# Design review of a minibinder for a Paracoccaceae DUF3568 protein

An arginine on a loop stands out in a largely uncharged site on the target, a DUF3568 family protein from Paracoccaceae. The site also includes a hydrophobic surface built from strands and helices, and a loop of leucines and proline. Each mutation's effect on binding is assessed computationally, and the structures too are computed, not measured.

Target sequence: MRHTLPATLIACFLATSAHAGCRENFAVLGLPLLSQIEYRTQETYRGLGQTTAAKRIAARLQAEGYARVRRSGGVVTALQETSGSGRPQELRFIITEKSGKTTIEAIFTIQQGQVAQNRVVRNELCRLIGTAAG

Starting binder, 73 residues: MNSNNYKNGFYRAPVDEIVERALKELDFELNEEEFEELIAYTMEKAEYGDGTEEEAFEKYKKFIKELMEKRKQ

A model of the two together, with the target as the first chain:
Amino acid sequence: MRHTLPATLIACFLATSAHAGCRENFAVLGLPLLSQIEYRTQETYRGLGQTTAAKRIAARLQAEGYARVRRSGGVVTALQETSGSGRPQELRFIITEKSGKTTIEAIFTIQQGQVAQNRVVRNELCRLIGTAAG
Amino acid sequence: MNSNNYKNGFYRAPVDEIVERALKELDFELNEEEFEELIAYTMEKAEYGDGTEEEAFEKYKKFIKELMEKRKQ
């Protein structure tokens, strides 16, 4: 007996190398008032070197007045201190180069009891990542 | 005076201190259910935001007053 397959194809086998953009990758981990909160996102670029991206991000953070900007290999860190609470927040970029592509992940961590605006953090993380592309 | 504080890109409010200040001013203590409502309210504000710490304080104080009135019902 022959079976007729419906024309419905799951079109994932010929996936174009579409990657989610910085805004689409944005995620928030943790709950306000109960834990620290991590705001994460990432972007991938072709033709961008890991060292070039890290240097550009570090330079931009220094120019914008972030404290304790440090770069070690593909990791850039900085602190953002608030005058109100005395509880510094960590900004961390992890830059990974593989197969001709460079992925920049940004992570902003605030301490328990602090809250930031999701839209503002997303916009700023994506802006800072974008400075790596020159 | 005061204003939006996110000129370097990230404003964040010390919501725990703001809520503590509002609770002390109102002489009120949240029960567990009311604390869960506060968490939900805080999640909503993180999406829509407010501009300054004093604006946040007034909004949280208003919200806590609503919880106080709801408890009387």

The binder meets the target through an N-terminal loop, the start of its first helix and one face of its second. Each candidate is made from and compared with the reference, the best design so far, which is initially the starting binder.

1. The candidate changes D to L at position 50, in the loop after the second helix, where the aspartate only grazes target Q117. This variant is predicted to bind more strongly, and it becomes the reference. L50 brushes target V115, while binder R12 gains contact with target F108. Leucine may suit this partly nonpolar edge better than a charge does, though so light a contact explains little.

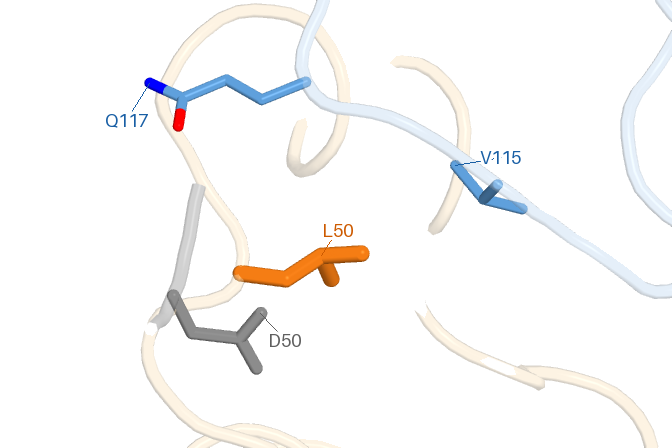
D to L at position 50, with the old side chain in gray, the new one in orange and target V115 and Q117 in blue. Dashes in these pictures mark polar contacts in a single prediction; the text follows the consensus of the predictions, so the two can differ.

2. Consider T to I at position 42, where the second helix rests a threonine against target P32 and V115. The mutation is predicted to worsen binding greatly and is dropped. No reliable bound arrangement emerges. Although both partners are nonpolar, the space may be too tight for isoleucine, or the threonine hydroxyl may support the local structure.

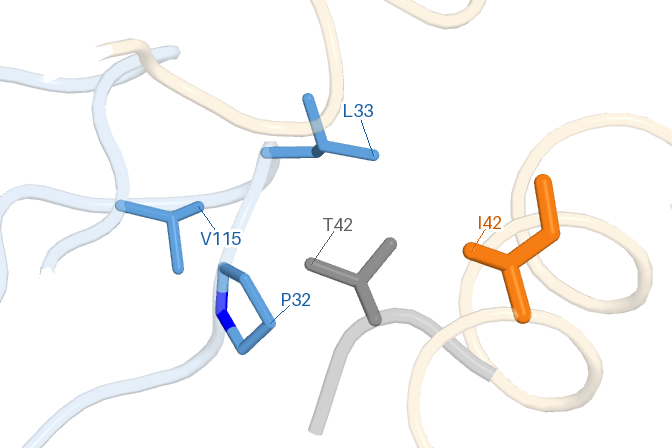
T to I at position 42, with target P32, L33 and V115.

3. The mutation is I to F at position 39, a second-helix residue lying against target P32 and L34. Following this change, predicted binding is reduced, and the reference stands. F39 contacts target L31 and P32 but leaves L34, and binder M43 loses target L31. The ring seems to redistribute the packing along this loop without improving the fit.

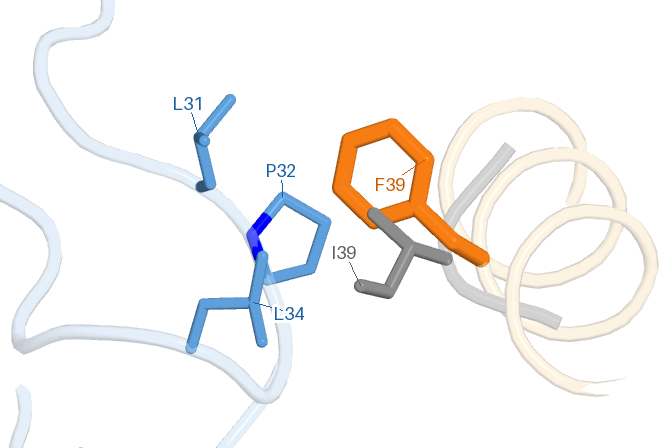
I to F at position 39, with target L31, P32 and L34.

4. This candidate changes G to Y at position 49, a loop glycine in marginal contact with target Q117. The substitution sharply reduces computed affinity, so glycine stays. The variant cannot be placed on the target with confidence. Glycine allows backbone angles that other residues resist, and this loop may depend on them.

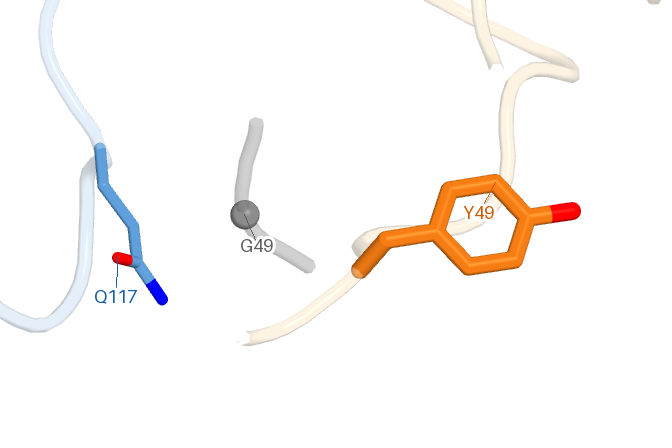
G to Y at position 49, with target Q117.

5. The mutation is D to N at position 16, in the first helix. The aspartate forms a salt bridge with target R87 and meets target G113 through packing and a backbone hydrogen bond. The bottom line is predicted binding essentially unaffected, and the reference keeps D16. N16 retains both G113 contacts without the salt bridge, suggesting that this charge is dispensable, perhaps because binder E17 also pairs with R87.

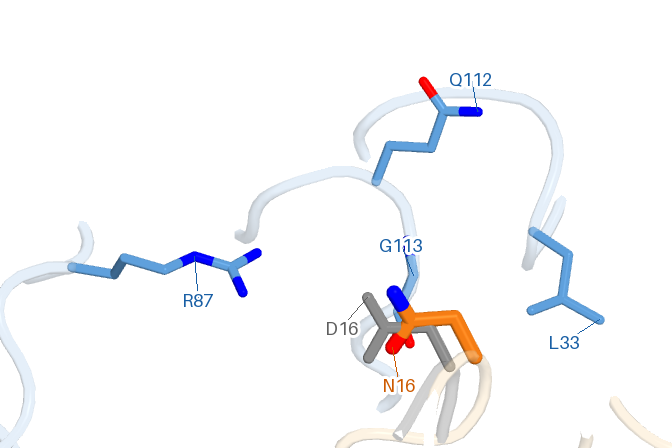
D to N at position 16, with target R87, Q112 and G113.

6. Three mutations come together: F to T at position 10, E to K at position 17 and G to F at position 49. Binder F10 nestles among target Q80, F108, V121, E124 and L125, binder E17 pairs with target R87, and binder G49 skims target Q117. The combined change greatly decreases the binder's modelled affinity and is discarded. The complex is too uncertain to read. Lost aromatic packing, charge repulsion and loop strain are all plausible, but cannot be separated.

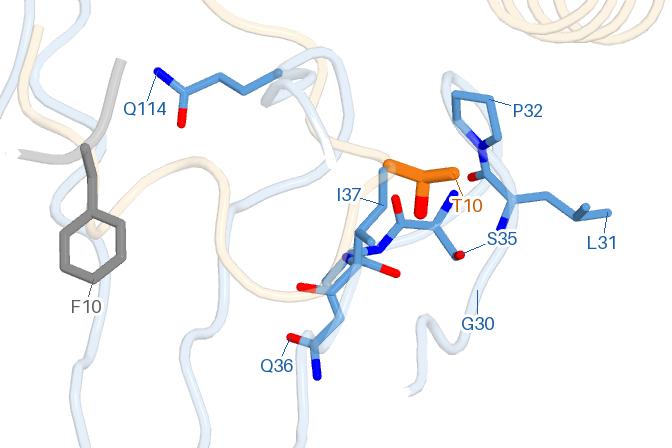
F to T at position 10, with target residues including L31, P32, I37 and Q114.

7. The candidate changes P to Y at position 14, just before the first helix, where proline lightly touches target R87 and G113. This variant is predicted to bind far less strongly, and P14 remains. There is no dependable model of its interface. Proline's rigid ring may matter mainly by positioning the neighbouring backbone for hydrogen bonds to the target.

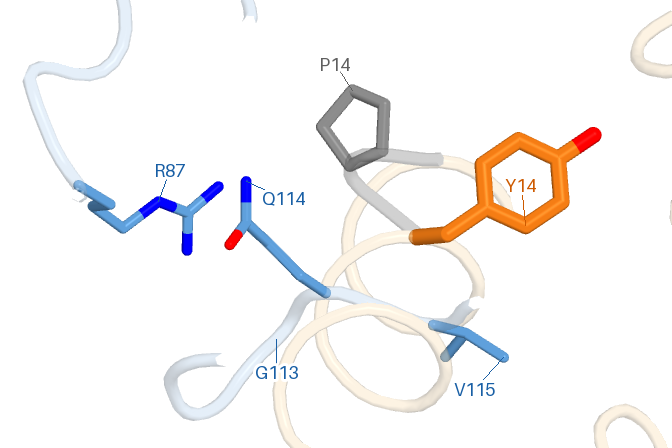
P to Y at position 14, with target R87, G113, Q114 and V115.

8. Consider V to R at position 15, where a first-helix valine sits against target L33 and V115 and shares a backbone hydrogen bond with target G113. The mutation is expected to worsen binding severely and is not kept. The binder's placement becomes uncertain. A long, charged side chain is probably a poor match for a compact nonpolar space.

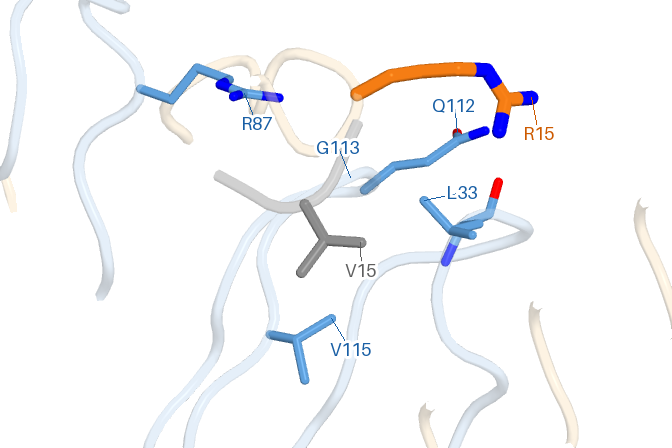
V to R at position 15, with target L33, G113 and V115.

9. The mutation is A to Y at position 46, in the second helix, whose backbone bonds here to that of target N118. Following the change, modelled binding is reduced, so alanine stays. Y46 keeps that bond and adds packing against target P32, V115 and N118. Binder R12, however, loses a hydrogen bond to target Q80 and contact with F108 while gaining a bond to the target R87 backbone. Accommodating the ring may disturb the interface elsewhere.

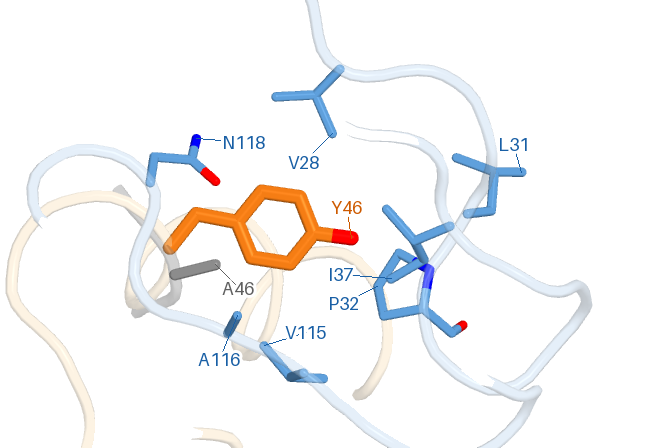
A to Y at position 46, with target P32, V115 and N118.

10. This candidate changes D to W at position 16, replacing the aspartate that engages target R87 and G113. The substitution greatly reduces predicted affinity and is set aside. No trustworthy complex results. Since asparagine is tolerated here, the bulk of tryptophan is a likelier cause than the missing charge.

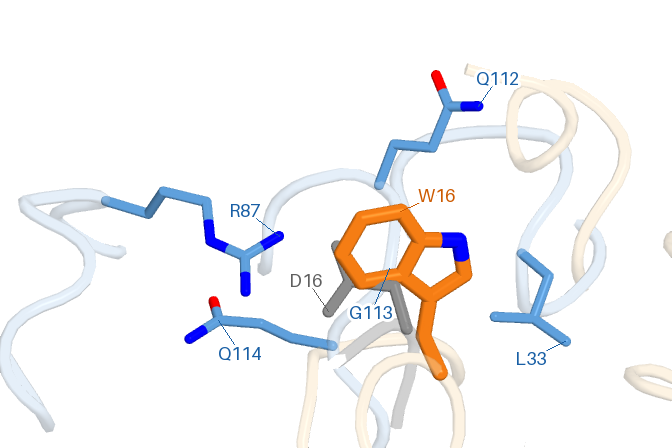
D to W at position 16, with target L33, R87 and G113.

11. The mutation is R to V at position 12, in the N-terminal loop. The arginine hydrogen-bonds to target Q80, T82 and Q89 and lies against Q89, F108 and I110. The bottom line is much improved predicted binding, and this candidate becomes the reference. V12 contacts target S83, Q89, F108, I110 and Q114, and its backbone bonds to target T82. Binder Y6 also gains packing with target A67 and L79 and a backbone bond with target E81. A compact hydrophobic residue probably fits here without the cost of partly burying a charge.

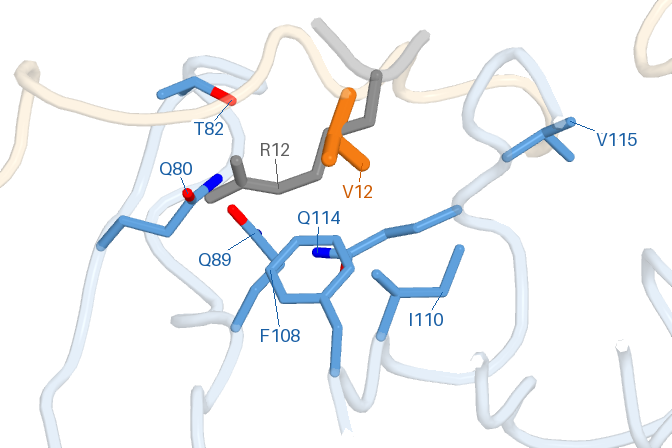
R to V at position 12, with target T82, Q89, F108, I110 and Q114.

12. The candidate combines Y to F at position 6, V to Q at position 12 and D to H at position 16. Binder Y6 touches target A67, L79, Q80, E81 and P88, with hydrogen bonds to R68 and E81. Binder V12 sits by target F108 and I110, and binder D16 by target R87 and G113. Together the changes steeply decrease the binder's computed affinity, and none is kept. The bound geometry is unresolved. Polar glutamine in valine's place is one possible cause, but no mutation is isolated.

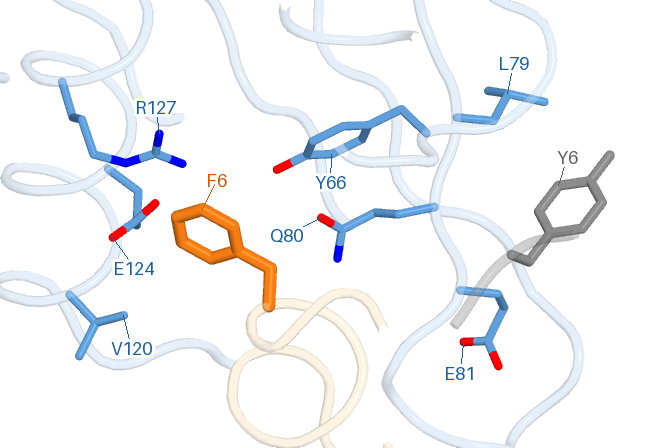
Y to F at position 6, with target Y66, L79, Q80 and E81.

13. The mutation is G to M at position 49, the loop glycine at the fringe of target Q117. This variant is expected to bind less strongly, and the reference holds. M49 makes only the same glancing contact, while distant binder Y6 loses target A67, L79 and its backbone bond with E81. As with tyrosine, a side chain here may distort the loop, though the local contacts do not show how.

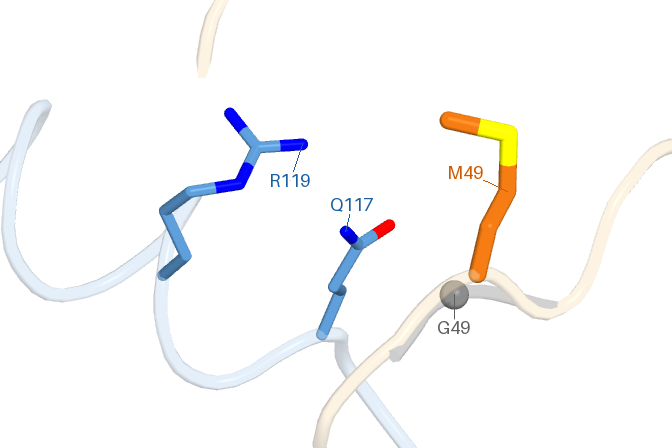
G to M at position 49, with target Q117 and R119.

14. Consider F to L at position 35, M to Q at position 43 and L to A at position 50. In the reference, F35 covers target L33 and L34, M43 meets target L31 and P32, and L50 rests on target V115. The set is predicted to worsen binding and is dropped. Binder L35 and A50 make no lasting contact, and Q43 keeps only target P32. Thinner hydrophobic coverage is the likely cost, with each mutation's share unknown.

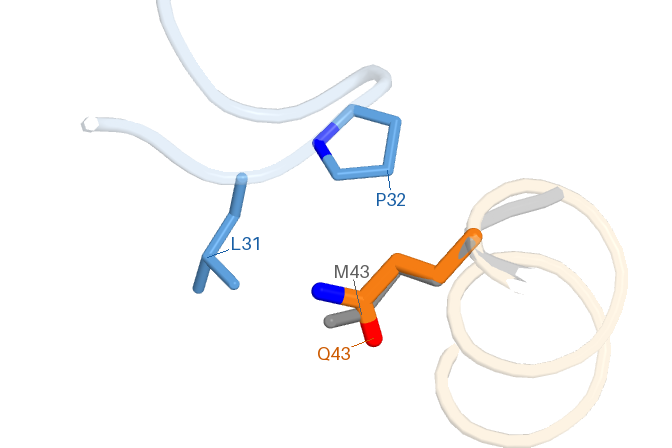
M to Q at position 43, with target L31 and P32.

15. This candidate combines Y to G at position 11, A to V at position 13 and K to L at position 45. Binder Y11 grazes target T82 and A116, binder A13 pairs its backbone with target V115, and binder K45 has no consistent partner. Following these changes, predicted binding is enhanced, and all three enter the reference. V13 keeps the backbone bond, G11 skims target V115 and A116, and L45 brushes target Q117. Binder K7 gains target E64 and Y66, while binder Y6 loses target A67, L79 and its E81 backbone bond. The N-terminal loop may settle more favorably, but no single mutation can take credit.

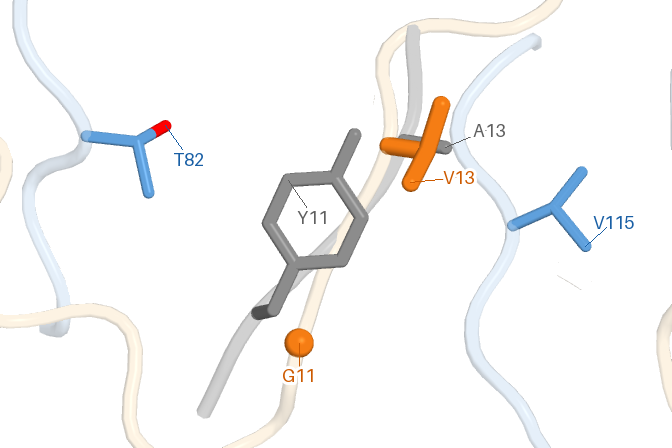
A to V at position 13 and Y to G at position 11, with target T82 and V115.

16. The mutation is V to S at position 12, where valine now lies against target Q89, F108 and Q114. The substitution reduces expected affinity, so V12 stays. S12 hydrogen-bonds to target T82 and Q89 and touches T82 and A116, but no longer packs against F108. As with arginine, polar bonds appear to be worth less here than valine's nonpolar fit.

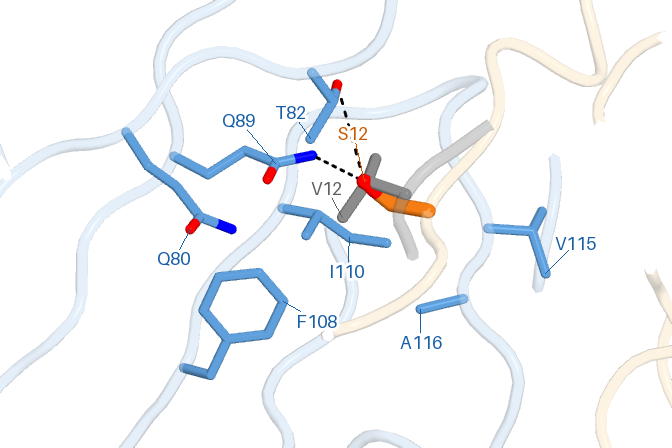
V to S at position 12, with target T82, Q89, F108 and A116.

17. The candidate changes E to N at position 47, a second-helix glutamate hydrogen-bonded to target N118. The bottom line is computed binding about the same, and the reference keeps E47. N47 bonds to the same partner, which suggests that a neutral polar group serves as well as a charged one.

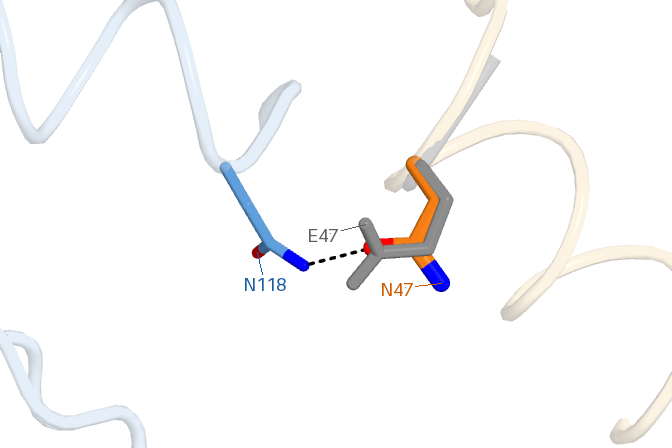
E to N at position 47, with target N118.

18. The mutation is G to S at position 9, a loop glycine whose backbone hydrogen-bonds to target Q80. The change does not appreciably alter the binder's predicted affinity and is not carried forward. S9 keeps the bond and adds contact with target E124, while binder K7 loses its bond to the backbone of target E64. The gain and loss may cancel.

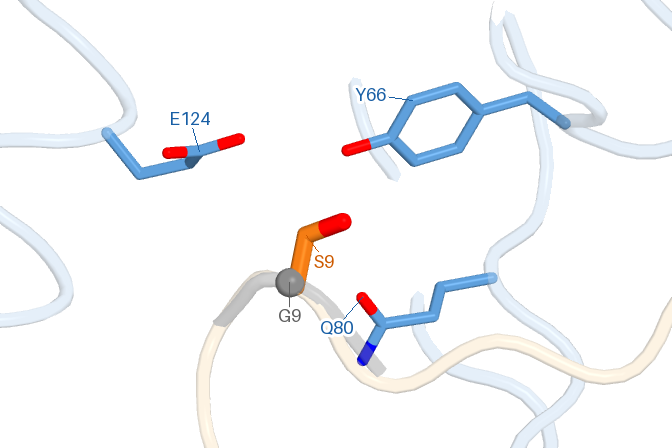
G to S at position 9, with target Y66, Q80 and E124.

The best design overall is candidate 15, predicted to bind far better than the start and with a confidently modelled interface. It carries Y to G at position 11, R to V at position 12, A to V at position 13, K to L at position 45 and D to L at position 50.

Final binder: MNSNNYKNGFGVVPVDEIVERALKELDFELNEEEFEELIAYTMELAEYGLGTEEEAFEKYKKFIKELMEKRKQ

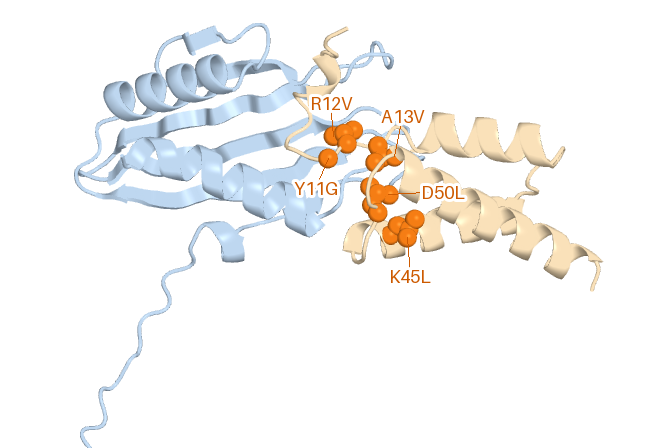
The final complex, with the target in pale blue, the binder in pale orange and side chains that differ from the start as orange spheres.

The predictions favor a binder whose N-terminal loop brings hydrophobic side chains to the surface around target F108. The clearest preference is at position 12, where valine outperforms both arginine and serine. Binder F10 sits among target Y66, L91, F108, V121, L125 and L128, so an aromatic ring there looks worth keeping, although it is never mutated alone. Backbone hydrogen bonds from binder positions 13, 15, 16 and 46 to target V115, G113 and N118 align the interface.

Along the target loop from L31 to L34 and around target V115, the favored binder keeps V15, I39 and T42, with further hydrophobic cover from F35, L38, M43 and L50. Binder position 16 accepts aspartate or asparagine, position 47 glutamate or asparagine, and position 9 glycine or serine. The predictions argue against a long charged residue at binder position 12 or 15, extra bulk at 16, 39, 42 or 46, and stripping back the hydrophobic cover. They also favor keeping binder P14 and G49, which hardly contact the target but may shape the loops beside it.